# Fitting a minibinder to the acidic and nonpolar surface of RsbW

This site on the serine/threonine-protein kinase RsbW from Micrococcales posed a problem of mixed chemistry. Its helices displayed leucine, isoleucine and methionine among many acidic side chains, so a binder had to cover nonpolar surface without leaving charged groups cut off from water and unpaired.

Target sequence: MNGDEPVLRARVEGRAEIAFVDAVLDALEGIWSRADVADADRMLFGLAVSEIATNVVTHAPDDAEVRVTADLEVGRTALTAIIRDTAWPVDIAWADVSMPGPEAESGRGLALAREALDVLDHHVDHGNVWTLVRRLA

Starting minibinder, 75 residues: SEELYRQALKTSAGRMLRVSGDPPTMPPDEAADALFDRFGEPLERIAEPDVRTTPPGERSPLVRALAERLAERRQ

Backbone model:
């Protein structure tokens, strides 16, 4: 019997600052309290979301005009996050994400997110749009 | 303090700890232990390339603590 299990959603909006990362993780914790998602999936998805959200807020200049949003969704088959900003587009050299460099710690976040996700995509639509998907077993 | 918390959250280690339910201001050796306990083999795969290719003098305290544990696990 296919039950109509509700999709849990949360939206976080704010300025591009580190407090946004904490707010997104708080929203995920609220979702976890109402969903039956395995601990490993929650932790890996949370890690990926936190790393991408951090890249978004640290890429933005100190201009208060940059806005950020995260749309979080927990469904039966997948965890999804869409993270948007109004900043200038970033240029992602995906070939360099897993390679060390003079700022190896700064590239580590994208590498961690790629390992934790089934989909990590970036495109430009009135700012940066990041799509994060972790499929559930 | 709140400022210490905010500064820790700007680091990869602080965020990993925050995600796992630990304080982001956890000392590096405790943090490395907690992360291996929580993430296990996935952490080894993710962390090993950074450890292997980062010169010892350029390592952050967390990377150094991870490097020590990775070396122990290979013995």

All structures and outcomes here were computed, so each verdict reflects a predicted interface and not a measured affinity. Each mutant was made from, and compared with, the best design so far, called the template.

## 1. M16L

M16L was expected to reduce affinity. In the template, M16 on binder helix 2 lay against target L47. Leucine kept the nonpolar character in a shorter, branched form, but the mutant could not be placed reliably, leaving no contacts to explain the loss.

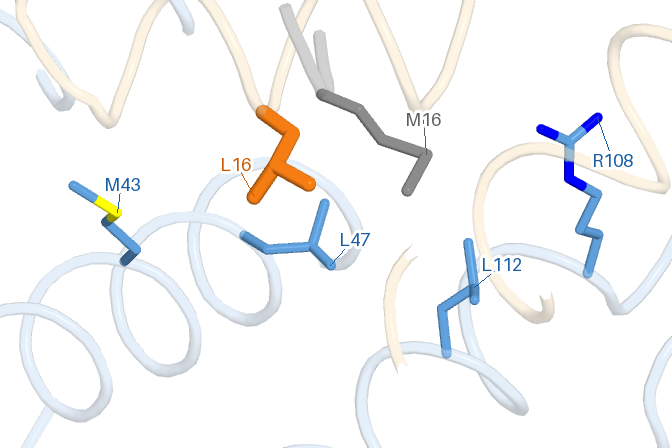
M16L near target M43, L47, R108 and L112, with the old side chain in gray, the new one in orange and target residues in blue. In every panel, a dashed line is a polar contact in that particular model; the text follows the consensus of the predictions, so the two can differ.

## 2. R15M

Lower affinity was predicted for R15M. Binder R15, on helix 2, had formed a salt bridge with target E51, hydrogen-bonded to target T54 and rested against target S50. The mutant's binding mode was uncertain, but methionine could offer neither the charge nor the hydrogen bond donors.

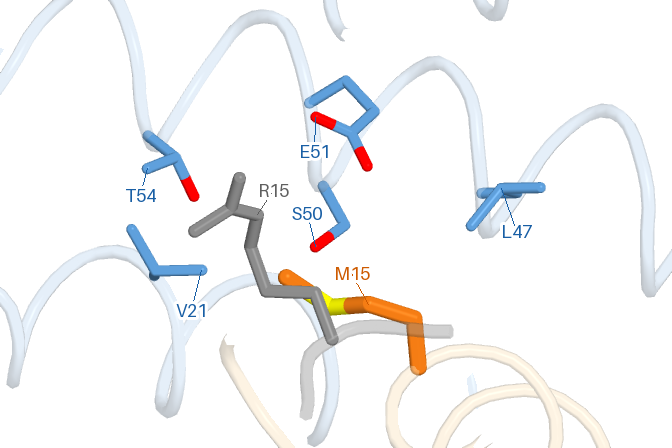
R15M beside target S50, E51 and T54.

## 3. R18T

The helix 2 substitution R18T was expected to weaken binding. The arginine had paired with target D22, D26 and E29 while lying across L25. No dependable complex emerged, plausibly because a short, neutral threonine could not complement that acidic cluster.

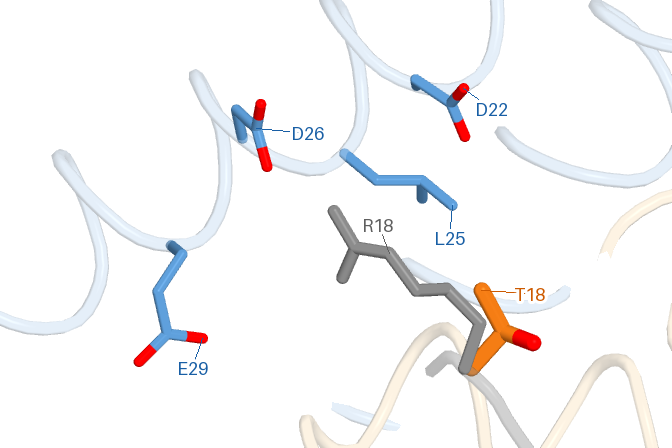
R18T with target D22, L25, D26 and E29.

## 4. R45V and L66D

Together, R45V and L66D reduced predicted affinity. Binder R45 on helix 4 had only grazed target E115, and L66 on helix 5 had no consistent target partner. The mutant's placement was unresolved. Aspartate might have destabilized helix 5, but neither substitution was tested alone.

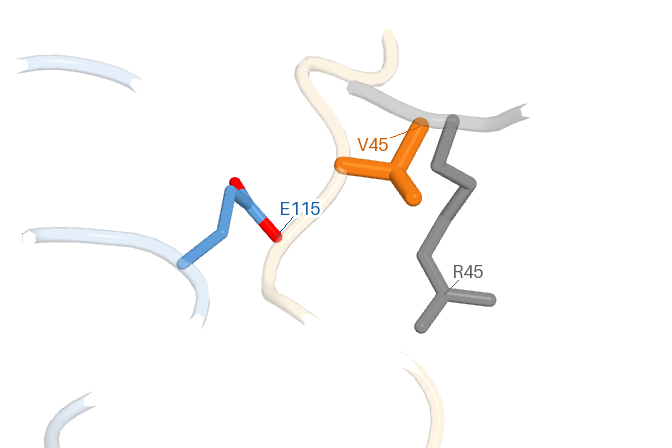
R45V near target E115, with the mutant overlaid on the template's pose.

## 5. R15T

R15T was expected to lower affinity. Threonine was polar, but lacked the length and charge with which binder R15 had engaged target S50, E51 and T54. No reliable arrangement was found, and the result suggested that polarity alone was insufficient here.

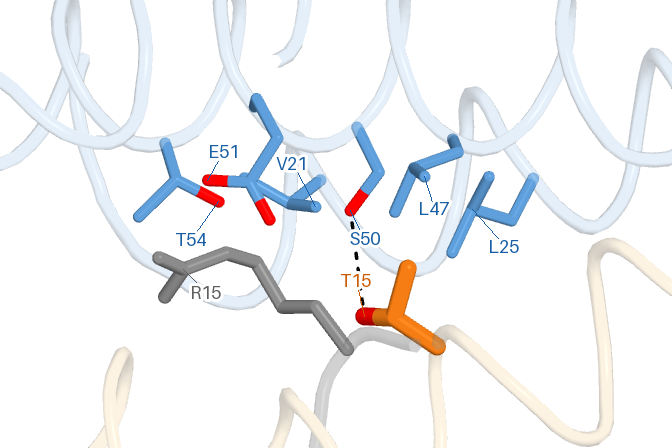
R15T among target L47, S50, E51 and T54.

## 6. R15F and M16Y

A drop in affinity was predicted when R15F was combined with M16Y. Aromatic rings replaced the flexible helix 2 side chains that had met target E51 and L47, respectively. Lost charge or added bulk could have been responsible, and there was no trustworthy model to distinguish them.

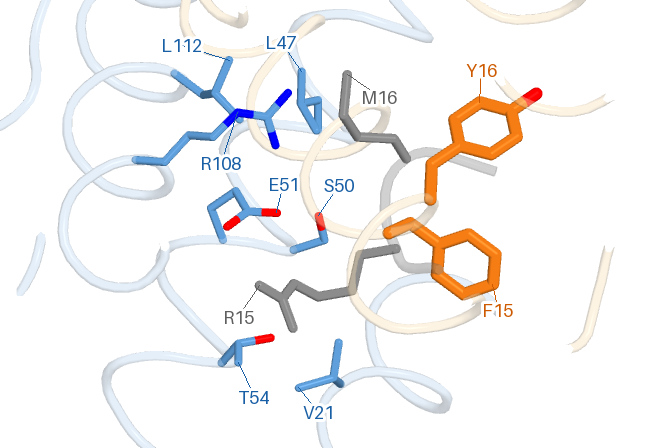
R15F and M16Y overlaid on the template's pose, near target L47, S50, E51 and T54.

## 7. V19Y and S20V

The pair V19Y and S20V was expected to reduce affinity, so the starting design remained the template. On binder helix 2, V19 had nestled among target L25, M43, G46 and L47, while S20 only brushed M43. Tyrosine may have been too large for a spot so close to the target's backbone, although the second substitution and an uncertain pose left this unproven.

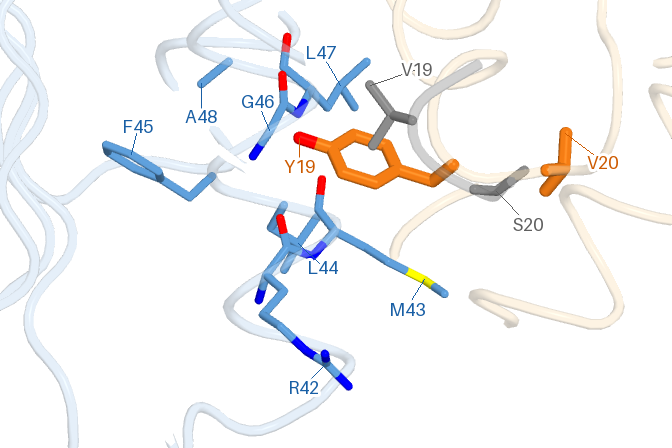
V19Y and S20V overlaid on the template's pose, beside target M43, G46 and L47.

## 8. I46V and P49V

I46V with P49V was expected to enhance affinity greatly, and both were carried forward. On binder helix 4, I46 had touched target L112, while P49 had no regular partner. In the mutant the binder shifted, setting V46 against target L44, E115 and A116, and V49 against A111, L112 and E115.

Binder R45, D50 and T53 gained packing with target E115, L112 and R108, respectively, while D50 lost its salt bridge to R108. Replacing proline may have regularized the helix as well as extending its nonpolar face, but the credit belonged to the pair.

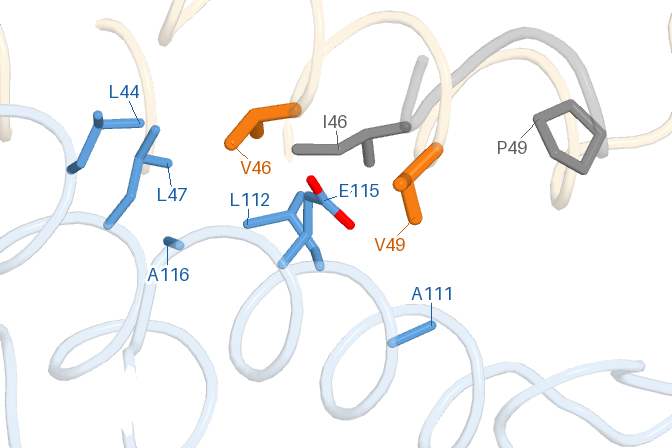
I46V and P49V with target L44, A111, L112, E115 and A116.

## 9. L4S and R15A

Predicted affinity fell sharply with L4S and R15A. Binder L4 on helix 1 had made no lasting target contact, whereas R15 still engaged target S50, E51 and T54. The mutant had no well-defined pose. Losing arginine fitted the earlier results at this position, though serine might also have weakened helix 1.

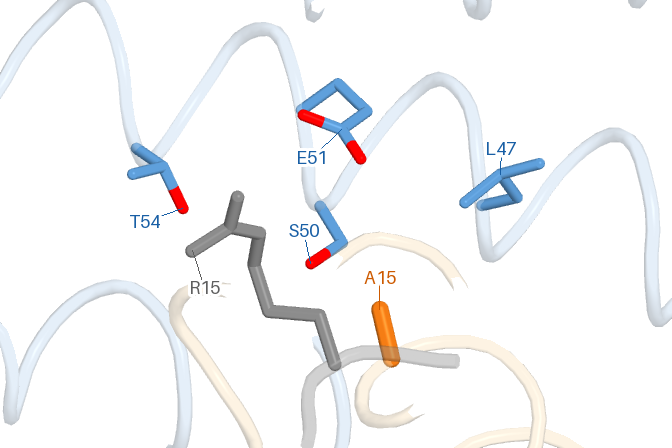
R15A near target L47, S50, E51 and T54.

## 10. T54K

T54K, in a binder loop, was expected to reduce affinity substantially. The threonine had been only marginally in contact with target R108. Lysine would have brought like charges together, a plausible penalty that could not be checked without a reliable complex.

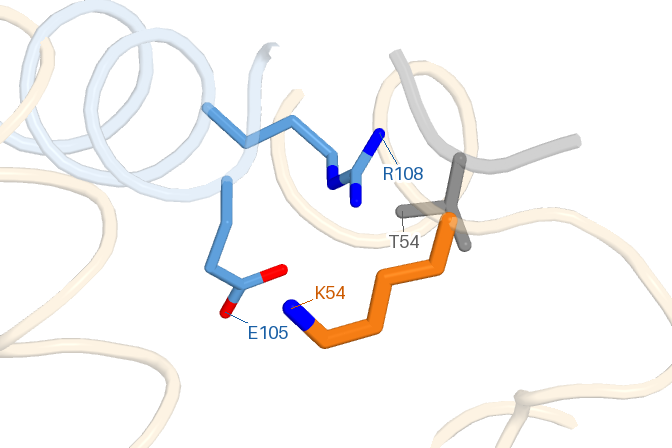
Binder T54K overlaid on the template's pose, near target E105 and R108.

## 11. M16L

On the template containing V46 and V49, M16L brought a large predicted loss of affinity. Binder M16 still leaned on target L47, and the leucine mutant again lacked a convincing placement. The contacts did not reveal why so conservative a substitution cost so much.

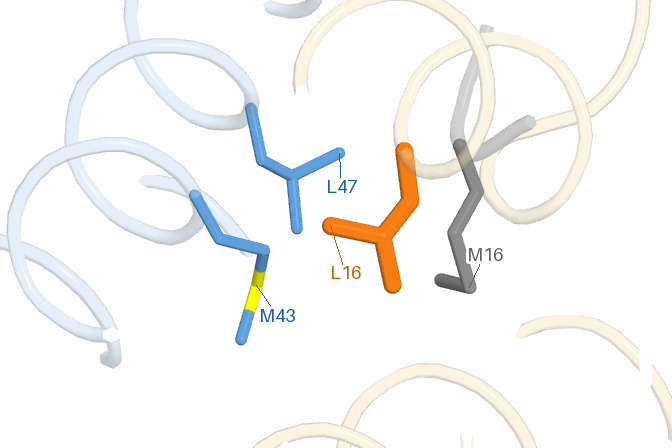
M16L beside target M43 and L47.

## 12. D50L

A large enhancement of affinity was expected from D50L, which became part of the template. The helix 4 aspartate had touched target L112 but no longer formed a salt bridge with R108. Leucine packed against both, probably suiting L112 and the hydrocarbon portion of R108 better than an unpaired carboxylate had.

Elsewhere, binder S12 and T54 gained hydrogen bonds to target E51 and R108, respectively, and binder M16 reached target M43. Binder K10 left target I18, and binder E58 lost a salt bridge to R108.

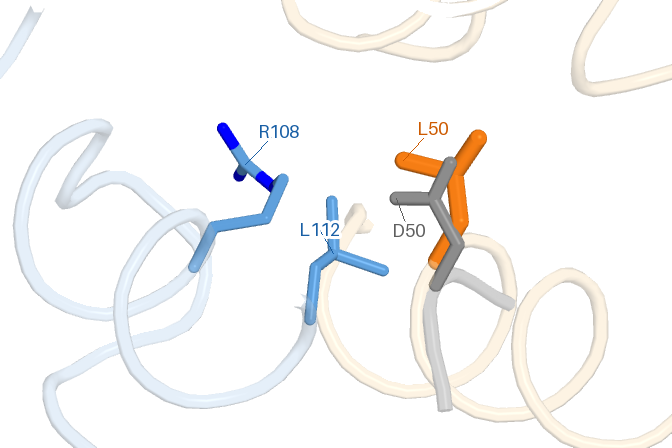
D50L with target R108 and L112.

## 13. F39K

F39K was predicted to reduce affinity severely. F39 on binder helix 3 had covered target D39 and M43, while lysine retained only M43. The binder moved, gaining helix 1 contacts with target I18 and D22, but losing the salt bridge from its R15 to target E105 and some helix 2 packing. The ring thus appeared more useful than a positive charge, even beside an aspartate.

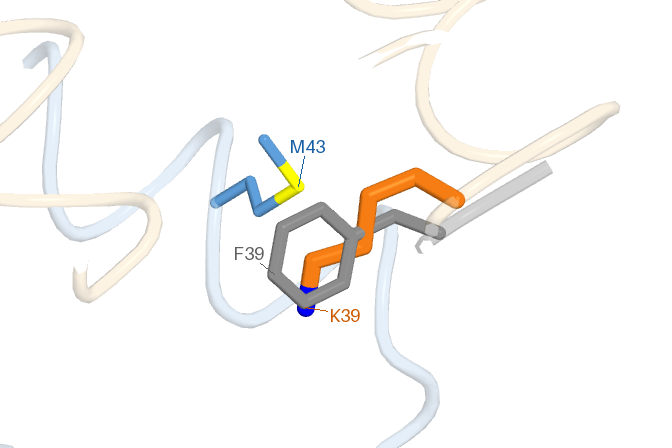
F39K near target M43, with the old binder overlaid on the new pose.

## 14. T54Q

Weaker binding was expected with T54Q. The binder's loop threonine had hydrogen-bonded to target R108, whereas glutamine merely lay against it. Binder L50 also lost its contact with R108, suggesting a poorer fit around that arginine in this template.

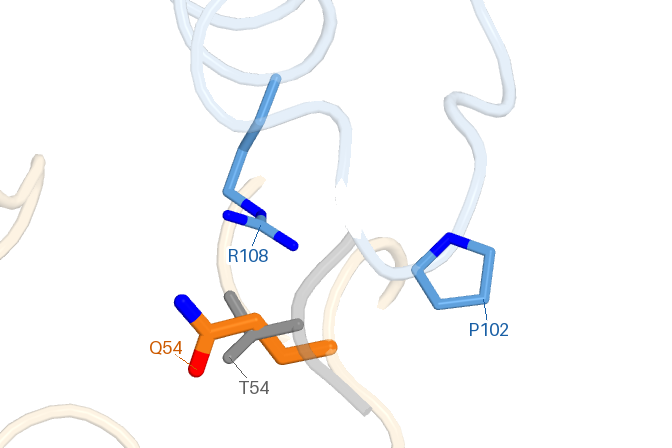
Binder T54Q beside target P102 and R108.

## 15. F39E

F39E greatly reduced predicted affinity. Where the binder's ring had met target D39 and M43, glutamate held no persistent contact, perhaps because D39 repelled it. Helix 1 gained contacts, but binder S12 lost its hydrogen bond to target E51, and R15 and M16 lost some packing. Since both charges fared badly, removal of the ring was the likeliest shared cause.

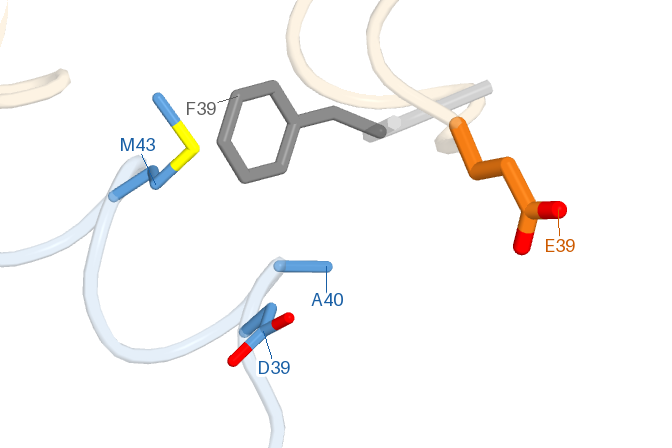
F39E with target D39, A40 and M43.

## 16. M16L

With L50 in the template, M16L was expected to enhance affinity, and it was kept. Leucine held on to target L47, although binder positions 16 and 19 both released target M43. In exchange, binder R38 formed a salt bridge with target D39, binder F39 reached target A40, and binder V46 met L47.

The same substitution had been unfavorable in mutants 1 and 11, and the latter differed from this one only at position 50. The smaller reach of leucine may have let neighboring helices settle closer, but only once L50 supported the interface.

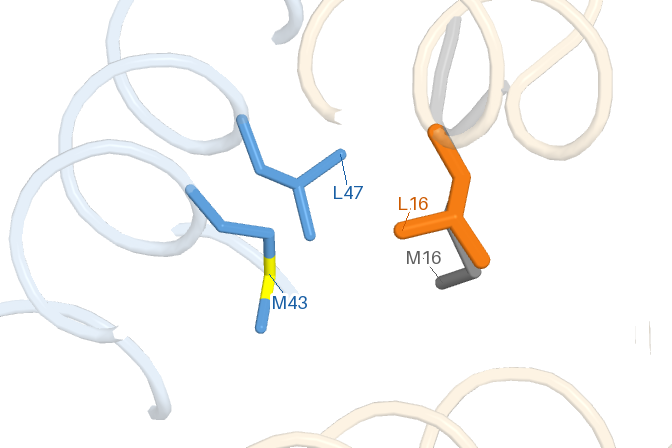
M16L next to target M43 and L47.

## 17. L16F

A steep reduction in affinity was predicted for L16F. Phenylalanine touched target M43 as well as L47, and binder V19 regained M43. However, binder S12 lost its hydrogen bond to target E51, and binder V46 separated from L47. The ring may have won its local contact by crowding its neighbors.

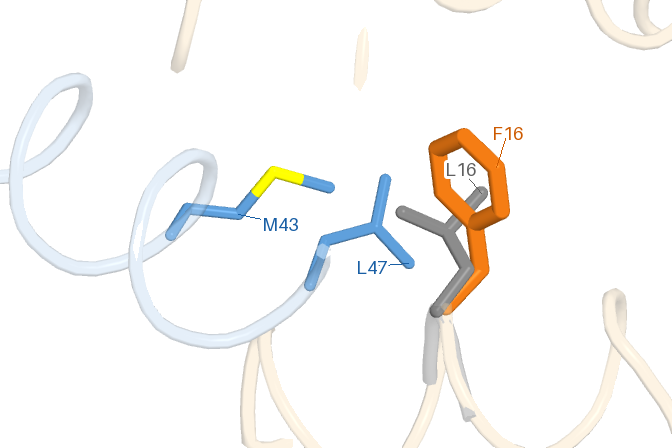
L16F beside target M43 and L47.

## 18. T54Q

On the L16 template, T54Q was expected to leave affinity essentially unchanged, and it was not adopted. Glutamine kept packing against target R108 but gave up the hydrogen bond, while binder L43 and L50 lost touch with target M43 and R108, respectively. A new hydrogen bond from binder R18 to the backbone of target D22 may have compensated, though the contacts did not clearly explain the difference from mutant 14.

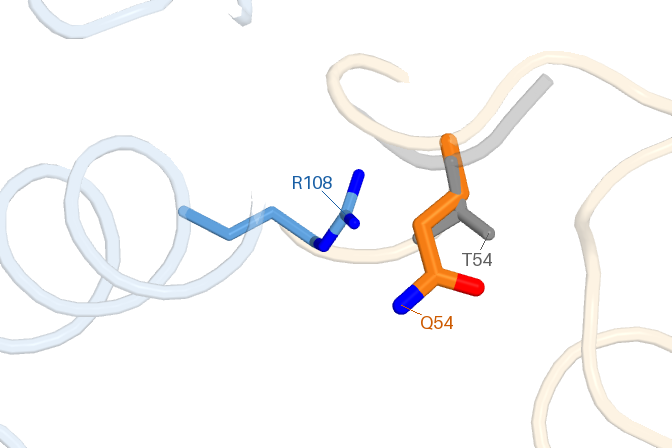
Binder T54Q with target R108.

## The best design and what the predictions favored

The best design was mutant 16, which carried M16L, I46V, P49V and D50L and was expected to bind far more tightly than the start.

Final sequence: SEELYRQALKTSAGRLLRVSGDPPTMPPDEAADALFDRFGEPLERVAEVLVRTTPPGERSPLVRALAERLAERRQ

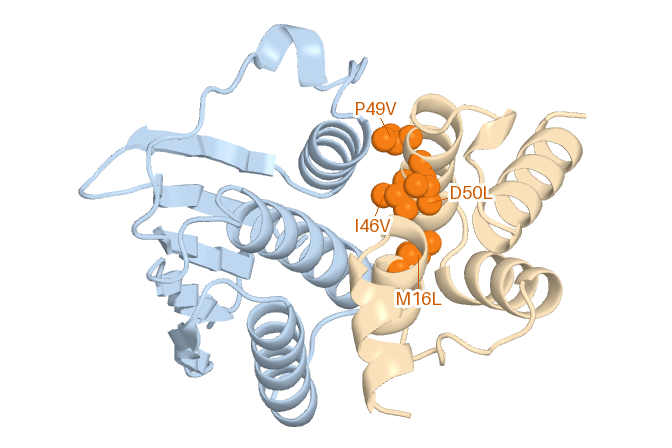
The whole final complex, with the target in pale blue, the binder in pale orange and side chains that differ from the start as orange spheres.

The predictions favored arginines on binder helix 2 facing the target's acids: R15 for E51 and E105, and R18 for D22, D26 and E29. Beside them, modest aliphatic side chains at binder positions 16 and 19 covered target L47, with leucine preferred to methionine at 16 only once L50 was present.

On helix 3, the binder's aromatic F39 suited the surface around target A40 and M43. Helix 4 did best with a nonpolar face of V46, V49 and L50, spanning target L44, L47, R108, A111 and L112. In the following loop, binder T54 offered target R108 a small, neutral hydrogen bond partner.

The substitutions to avoid, by these predictions, were those that removed either arginine, put a charge at binder position 39 or placed lysine at 54. Aromatic bulk at 16 was also disfavored, as it probably was at 19, and aspartate at 50 was a much poorer choice than leucine on the template where they were compared.